Replacements in an antibody Fv modelled against a Chryseobacterium pentapeptide repeat protein

The target was a pentapeptide repeat-containing protein from Chryseobacterium.

Target sequence: MENRFNLYSAIREKSNYTAEDLPGFNETEFNNLVIRSLNLDDLISVKSRYSHVEFNGTSLYSAYFVQTSFQECIFQNVDFTKSNLNNTSFTLCSFISCSFASAEIMGAEITACSFRKCNFKDIIFCDNIIHDTQFEITDHSFSVINDNTEKNVVWLFDQKI

Starting Fv, numbered sequentially along each chain: VH: EVKLVESGGDLVKPGGSLKLSCAASGFSFRFYWMSWVRQTPDKRLEWVATIEFNSDETYYPDSVKGRFTISRDNAKNTLYLQIDSLKSEDTAIYFCARERVSSPMEYWGQGTSVTVSS VL: DIVMTQSPATLSVTPGDRVSLSCRASQTIGKYLHWYQQKSHESPRLLIKFVNHLESGIPSRFSGSGSGSDFTLSINSVEPEDVGVYYCQNNKDDRYTFGGGTKLEIK

In silico complex, binder last:
């Protein structure tokens, strides 16, 4: 029987948690949660599944989400700086004013997602399969964005269009 | 199947108030932005309100600001539009519409008719 | 507010014709331009998003082009079911404005 971390208990305590202080998020399912204003820097959540989860004003700096799936999730004002999102799956997700600066997204599947006013500075974004997705990017300087398979994908780069 | 059903349209007098509803089904309502767009008798389309996921942000054109209030109840999958101080130019068919962030209005309801007349 | 101007107001065509509908924005809107079709007694239906990306289920005879402030919707072979009013719409900066529409008729 696998342990499950109770995220809404952490939210209710309103404590400043780090990944070192919390039970592991690995191989776990999270459903119908709202996570606000938490510091989850260095979080390790691999092979997990998030469904109908909202992250709002939350730091995921240097977090590690390898092989994790997200379905119908909202990320608003989330810091993914230096995070590893390799081999993830995003379906029907929205990212609003998020930073992916220096993040890695390789081998991901991204379907029916929206990225609005997101920062892609120094991102490594390669070898992804992307369908029906819009990217509105505020900064893509020094990014490596190549070798992606795209169908019905829109790229809107701020200040250059 | 995605469905948006508006209700609450009526014949009302100038200066009155009206509250429109939009019942949503067939999708995860909470995870979409929602809008109201009206169509006046001359067939012009006019956007009148947009609301984000949790009612944290609302947007209105200047023409209706202060008189129109958009709201949502995510537990009931219902969108609302409160219209105060009704004017004859508010006569229109009011549609609710679903949108994804950074996307236009991808699904529209069938509309509800509002007539403002003395 | 950004004013969207469509021309012509009415376009009468024969089935099989290639047609083009114009939309002009009062200032540059980049790629934040979308097209809707409204058939008689129906609600509007999204056709094309971000200038030239067809919405799922829309026939390939529809296409869009343009950039900045000047945009065109094209139908490369009009069919009788294409009768209706076509609206362009900008959504730059979370403010939405619609053009006045172009009515497409069959002769």
């Amino acid at each position: 029987m696998e342990n499950r971390f109770n995220l809404y208990s952490a939210i209710r305590e309103k404590s400043n948690y780090t990944a070192e202080d919390l039970p592991g998020f690995n191989e776990t399912e999270f459903n119908n949660l709202v996570i606000r204003s938490l510091n989850l820097d260095d979080l390790i959540s691999v092979k997990s599944r998030y469904s109908h989860v909202e992250f709002n004003g939350t730091s995921l700096y240097s977090a590690y989400f390898v092989q994790t799936s997200f379905q119908e999730c909202i990320f608003q004002n989330v810091d993914f700086t230096k995070s590893n999102l390799n081999n993830t799956s995003f379906t029907l997700c929205s990212f609003i004013s998020c930073s992916f600066a220096s993040a890695e997204i390789m081998g991901a599947e991204i379907t029916a997602c929206s990225f609005r006013k997101c920062n892609f500075k120094d991102i490594i974004f390669c070898d992804n399969i992307i369908h029906d997705t819009q990217f509105e990017i505020t900064d893509h300087s020094f990014s490596v964005i190549n070798d992606n398979t795209e169908k019905n994908v829109v790229w809107l780069f701020d200040q250059k269009i | 199947e995605v469905k948006l059903v508006e209700s609450g349209g009526d014949l009302v007098k100038p200066g009155g108030s009206l509250k429109l509803s939009c019942a949503a089904s067939g999708f995860s309502f909470r995870f979409y932005w929602m809008s109201w767009v009206r169509q006046t008798p001359d067939k012009r389309l006019e956007w009148v309100a947009t609301i984000e996921f949790n009612s944290d942000e609302t947007y209105y054109p200047d023409s209706v600001k202060g008189r129109f209030t958009i709201s949502r109840d995510n537990a009931k999958n219902t969108l609302y539009l409160q219209i105060d101080s009704l004017k004859s130019e508010d006569t229109a068919i009011y549609f609710c519409a679903r949108e994804r962030v950074s996307s236009p209005m991808e699904y529209w309801g069938q509309g509800t008719s509002v007539t403002v007349s003395s | 507010d950004i004013v969207m101007t469509q021309s012509p107001a009415t376009l009468s065509v024969t089935p099989g014709d290639r047609v083009s509908l114009s939309c002009r924005a009062s200032q540059t809107i980049g790629k934040y331009l979308h097209w809707y079709q409204q058939k008689s007694h129906e609600s509007p239906r999204l056709l094309i998003k971000f200038v030239n990306h067809l919405e799922s289920g829309i026939p390939s005879r529809f296409s869009g082009s343009g950039s900045g402030s000047d945009f065109t919707l094209s139908i490369n072979s009009v069919e009788p079911e294409d009768v209706g009013v076509y609206y362009c719409q900008n959504n730059k900066d979370d403010r939405y404005t619609f053009g006045g529409g172009t009515k497409l008729e069959i002769k």

All structures were predicted and all binding outcomes inferred from them, with nothing measured.

1. The first mutant carried light-chain Y32R in CDR-L1, where the tyrosine hydrogen-bonded to target E136 and lay against both E136 and L156. The predicted call was worse, and the starting design remained the incumbent. The arginine formed a salt bridge with E136 and kept the L156 contact, while heavy-chain F53 reached target S94. In this background, the charge pair apparently did not compensate for the loss of the ring.

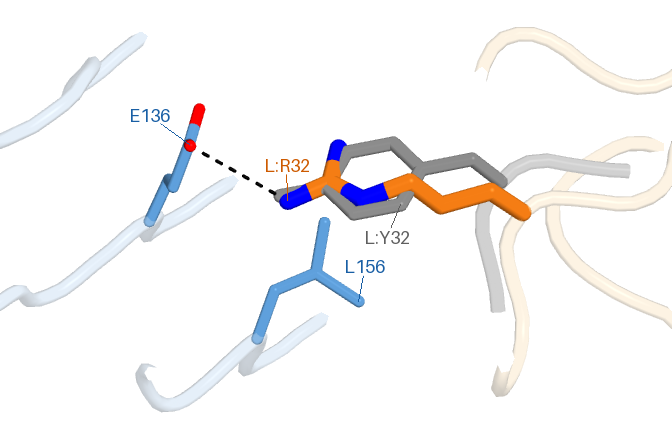
Light-chain Y32R beside target E136 and L156, with the old side chain in gray, the new one in orange and target residues in blue. Dashes in these pictures mark polar contacts in a single prediction; the description keeps to bonds found in a majority of the models.

2. Heavy-chain R30G removed a CDR-H1 arginine that only grazed target I74. The predicted association was strongly disfavored relative to the incumbent, which was retained. The mutant could not be placed on the target with confidence. So slight a contact does not explain this, but glycine may have loosened the loop, or the positive charge may have mattered near target E54.

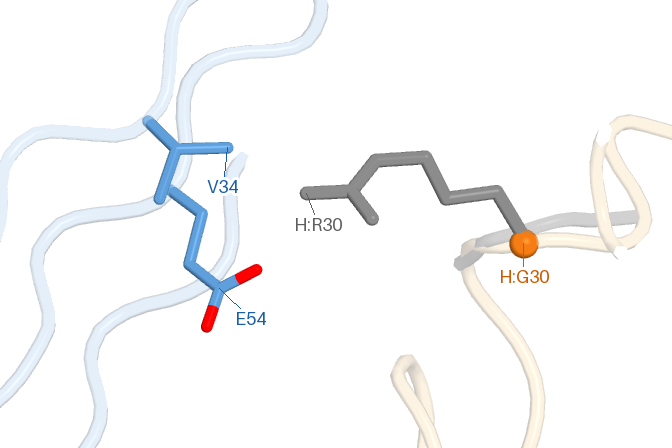
Heavy-chain R30G, shown with target V34 and E54.

3. Light-chain G30D added an acidic side chain at a CDR-L1 position that had no consistent contact with the target. Introducing it gave tighter predicted binding, and the mutant became the incumbent. The aspartate merely brushed target L156, but neighboring light-chain K31 gained a hydrogen bond to the backbone of target W155. The benefit was probably indirect, perhaps through a steadier loop.

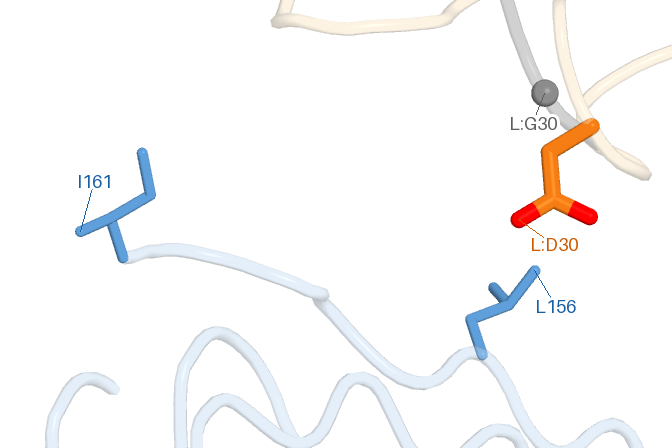
Light-chain G30D, shown with target L156 and I161.

4. Heavy-chain R100Y replaced a CDR-H3 arginine that rested on target A112 and hydrogen-bonded to the backbones of A112 and D132. The modelled interface was judged likely to be far worse than that of the incumbent, and the replacement was dropped. No reliable binding pose emerged. Tyrosine may have been unable either to reproduce the arginine's hydrogen bonds or to fit its own hydroxyl into the site.

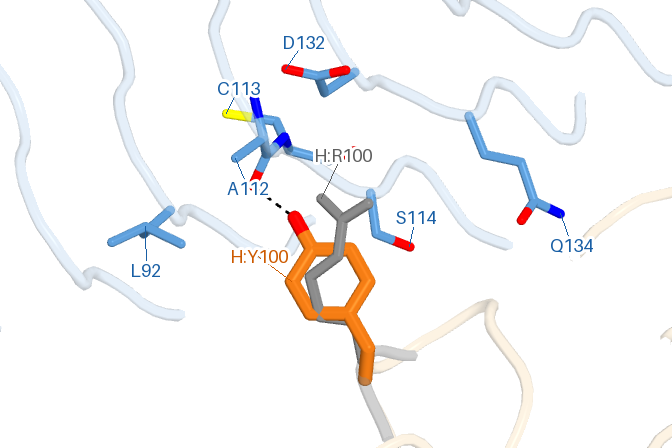
Heavy-chain R100Y, shown with target L92, A112, C113, S114, D132 and Q134.

5. Heavy-chain F53I exchanged a CDR-H2 ring that covered target I74, S94 and I96 for a smaller, branched side chain. When it was introduced into the incumbent, predicted binding was greatly weakened, so F53 stayed. Isoleucine reached only I74. Heavy-chain S28 lost its hydrogen bond to target E72, and heavy-chain F31 lost contact with target E72 and C73, although heavy-chain S102 gained contact with target R116. The broad ring was probably needed to span the two target isoleucines and hold CDR-H1 in position.

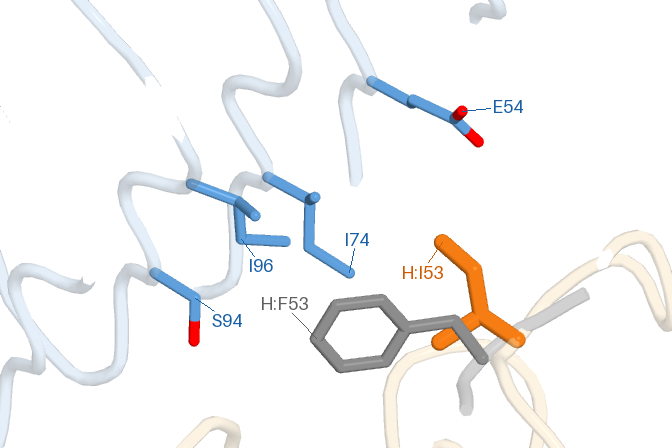
Heavy-chain F53I, shown with target E54, I74, S94 and I96.

6. Heavy-chain N54A removed a CDR-H2 amide that hydrogen-bonded to target E54. The variant showed reduced predicted binding and was not kept. Alanine made no lasting contact, and the bond from light-chain K31 to the target W155 backbone also disappeared. The simplest explanation was that a methyl group could not donate a hydrogen bond to the glutamate.

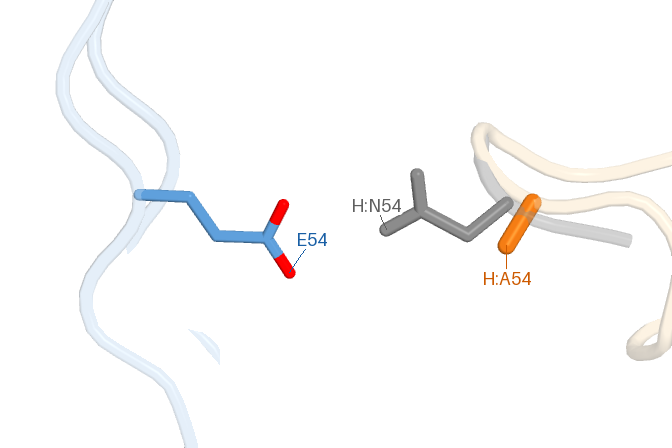
Heavy-chain N54A, shown with target E54.

7. This mutant combined heavy-chain R100F with light-chain H53Q in CDR-L2. The arginine bonded to the backbones of target A112 and D132, and the histidine lay against target N152 and V154. The predicted call was better, and both replacements entered the incumbent. F100 settled across target L92, C93, C113 and S114, while Q53 retained only the N152 contact. Light-chain K31 traded its bond to target W155 for contact with V154. A ring lacking tyrosine's hydroxyl plausibly suited the largely nonpolar patch, but the gain could not be assigned to either replacement alone.

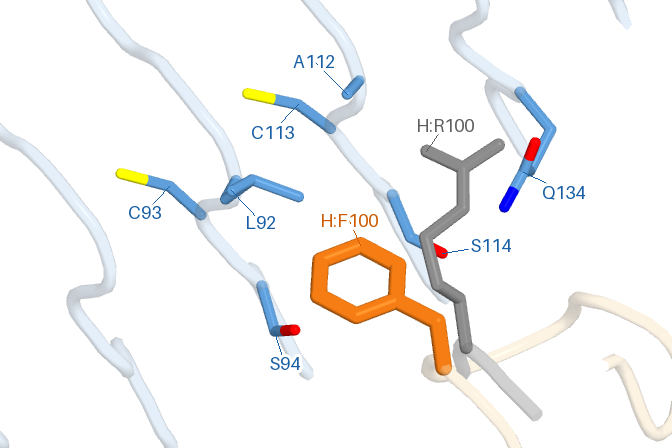
Heavy-chain R100F, shown with target L92, C93, S94, A112, C113, S114 and Q134.

8. Heavy-chain F100L put leucine in place of the ring covering target L92, C93, C113 and S114. The computed association was strongly disfavored relative to the incumbent, and F100 was retained. Leucine touched only S114. Light-chain Q53 gained a hydrogen bond to the target N152 backbone and contact with V154, which light-chain K31 no longer reached. Hydrophobicity alone thus seemed insufficient at this site, where the length and flat face of phenylalanine probably mattered.

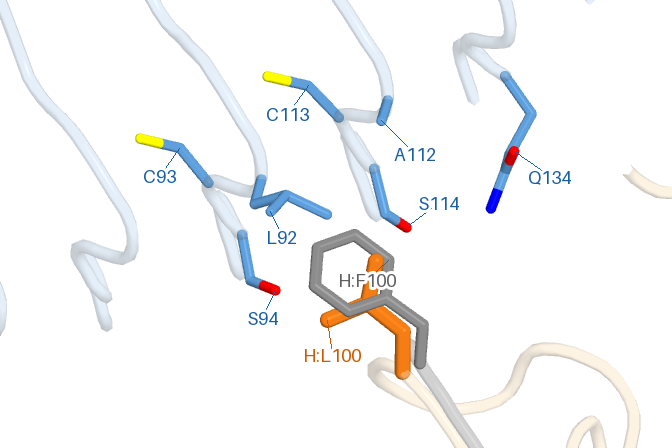
Heavy-chain F100L, shown with target L92, C93, S94, A112, C113, S114 and Q134.

9. Light-chain T28W enlarged a CDR-L1 residue that did not regularly touch the target. With tryptophan introduced, predicted binding held steady, and the incumbent stood. W28 found no stable contact either, suggesting that the position lay outside the interface. A salt bridge between light-chain D94 and target K117 was lost at no evident cost.

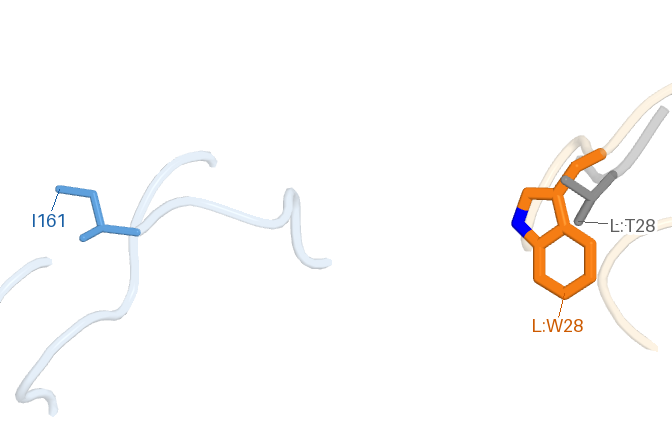
Light-chain T28W, shown with target I161.

10. Heavy-chain F31I replaced a CDR-H1 ring that lay against target H52, E72 and I74. The modelled interface was judged likely to be better than that of the incumbent, and the replacement was carried forward. Isoleucine touched only E72, and light-chain Y32 gained a hydrogen bond to target Q159. The salt bridge from heavy-chain R30 to target E54 was lost, as were the contacts of light-chain K31 with target V154 and light-chain F50 with target L156. These changes did not explain the gain, though a smaller side chain may have let the Fv seat more comfortably.

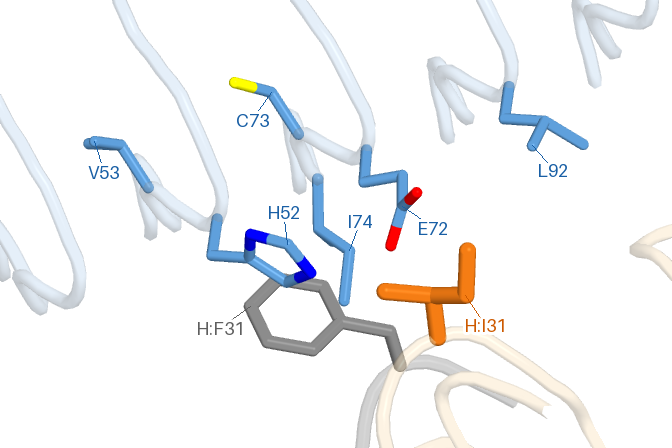
Heavy-chain F31I, shown with target H52, V53, E72, C73, I74 and L92.

11. Heavy-chain F100R and light-chain Q53H restored two starting residues. F100 covered target L92, C93, C113 and S114, while Q53 touched target N152 and bonded to the V153 backbone. When the pair was introduced, predicted binding was weakened, and the incumbent was kept. R100 hydrogen-bonded to target S94 and the backbones of C93 and A112, and H53 lay on target V154. Heavy-chain V101 lost its packing against target S94 and S114, and heavy-chain D56 came near the like-charged target E54. The new hydrogen bonds may have been worth less than the lost packing, although the two replacements again could not be separated.

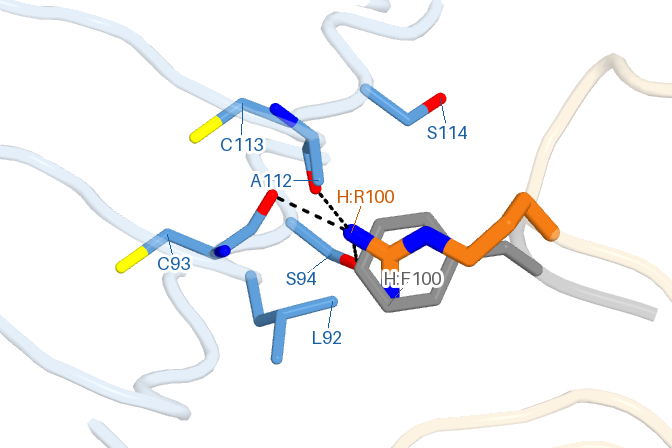
Heavy-chain F100R, shown with target L92, C93, S94, A112, C113 and S114.

12. Light-chain Y32E replaced the tyrosine, which now hydrogen-bonded to target E136 and Q159 and lay against E136 and L156. The variant showed reduced predicted binding and was discarded. Glutamate kept only the L156 contact. In CDR-H3, heavy-chain S102 and S103 lost their hydrogen bonds to target E136 and Q134, respectively. A negative charge beside E136 was probably repelled and may have disturbed the surrounding polar contacts.

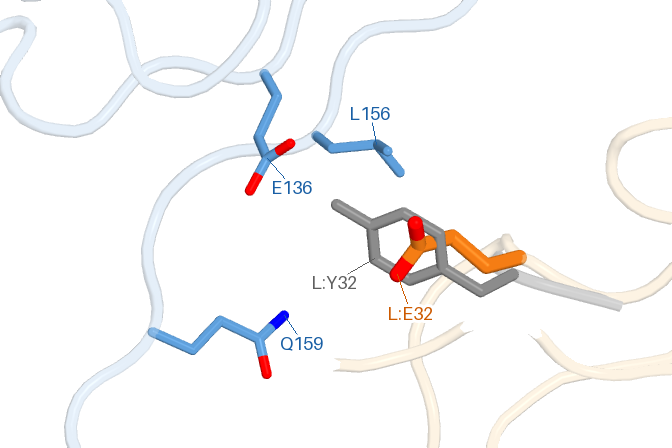
Light-chain Y32E, shown with target E136, L156 and Q159.

13. Light-chain D30I substituted a hydrophobic residue for the aspartate, which by then rested on target L156. The predicted call was no difference, so D30 stayed. Isoleucine made only marginal contact with target L156 and Q159. The negative charge therefore seemed dispensable, consistent with the idea that the earlier gain came from replacing glycine.

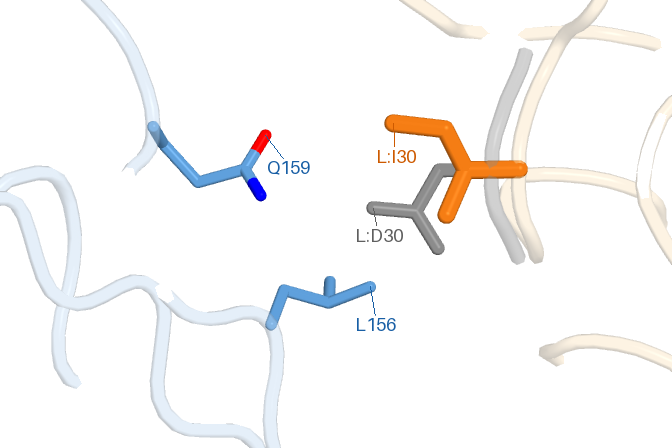
Light-chain D30I, shown with target L156 and Q159.

14. Light-chain Y32R was tested again in the current incumbent, where the tyrosine bonded to target E136 and Q159 and packed against E136 and L156. The predicted association was favored, and the mutant became the incumbent. As in the first mutant, arginine formed a salt bridge with E136 and touched L156. This time heavy-chain E57 gained a hydrogen bond to target Q76 and light-chain K31 regained target V154, while heavy-chain S102 lost its bond to E136. Because the arginine's own contacts matched across the two tests, the opposite outcomes probably reflected the four replacements adopted in between.

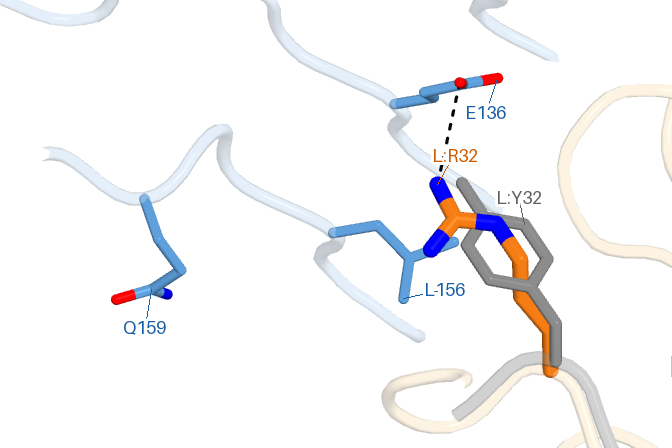
Light-chain Y32R, shown with target E136, L156 and Q159.

15. Heavy-chain E57S in CDR-H2 was paired with light-chain R32L. The glutamate hydrogen-bonded to target Q76, and the arginine bridged to target E136 and touched L156. Introducing both left predicted binding steady, and neither was adopted. S57 had no persistent contact, whereas L32 still lay against L156. Neither polar interaction appeared essential, although opposing effects of the two replacements could have cancelled.

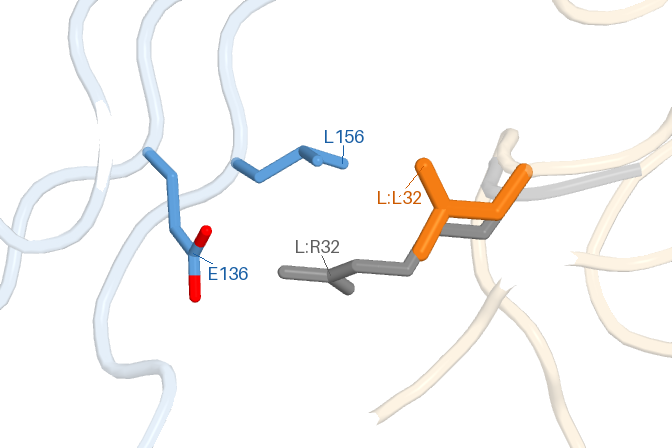
Light-chain R32L, shown with target E136 and L156.

16. Heavy-chain I31Y and E57Y placed tyrosines where isoleucine touched target E72 and glutamate bonded to target Q76. The modelled interface was judged likely to be worse than that of the incumbent, which was retained. Y31 lay against target H52, E72 and I74 and bonded to the H52 backbone, while Y57 only skimmed target Q76 and N77. Heavy-chain R30 gave up its own bond to that backbone and regained a salt bridge with target E54. The result agreed with the earlier preference for isoleucine over a ring at heavy-chain position 31, but E57Y could also have been responsible.

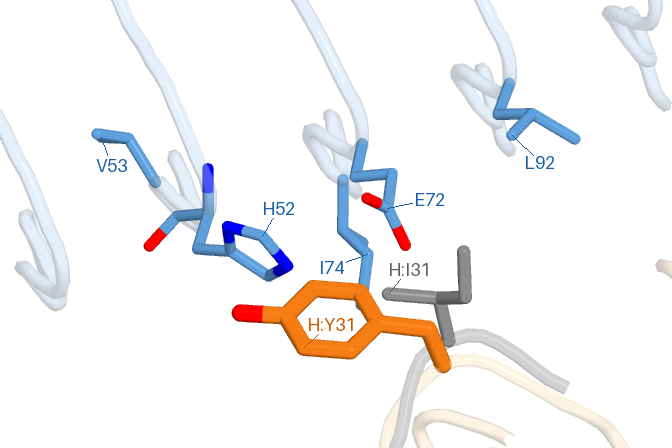
Heavy-chain I31Y, shown with target H52, V53, E72, I74 and L92.

The best design was mutant 14, which carried heavy-chain F31I and R100F and light-chain G30D, Y32R and H53Q. Its interface was modelled with confidence, and it was predicted to bind far better than the starting Fv.

Final sequence: VH: EVKLVESGGDLVKPGGSLKLSCAASGFSFRIYWMSWVRQTPDKRLEWVATIEFNSDETYYPDSVKGRFTISRDNAKNTLYLQIDSLKSEDTAIYFCAREFVSSPMEYWGQGTSVTVSS VL: DIVMTQSPATLSVTPGDRVSLSCRASQTIDKRLHWYQQKSHESPRLLIKFVNQLESGIPSRFSGSGSGSDFTLSINSVEPEDVGVYYCQNNKDDRYTFGGGTKLEIK

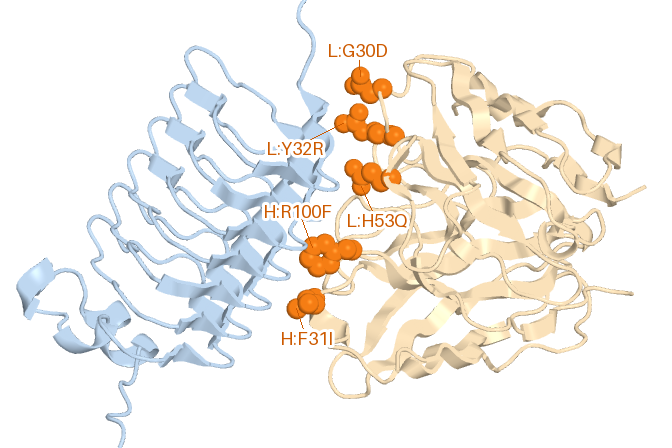
The whole final complex, with the target in pale blue, the Fv in pale orange and side chains that differ from the start as orange spheres.

Overall, the predictions favored two phenylalanines against the target's strands: heavy-chain F53 over target I74 and I96, and heavy-chain F100 over target L92, C93, C113 and S114. Smaller aliphatic residues at these sites were strongly disfavored, as was tyrosine at heavy-chain position 100 in the one background tested. Heavy-chain position 31, beside target E72, did better with isoleucine than with phenylalanine, despite touching less. Several contacts persisted without being tested, including heavy-chain V101 on target I96 and S114, heavy-chain W33 and light-chain D94 on target R116, and light-chain F50 on target Q134 and V154.

At light-chain position 32, the predictions favored a side chain that reached target L156 without bringing a negative charge to E136. Arginine outperformed tyrosine only in the later background, and leucine was tolerated alongside heavy-chain E57S. Light-chain position 30 did equally well with aspartate or isoleucine, and extra bulk at light-chain position 28 added nothing. The predictions also favored keeping the side chains of heavy-chain R30 and N54, near target H52 and E54, and avoiding their truncation to glycine and alanine, respectively.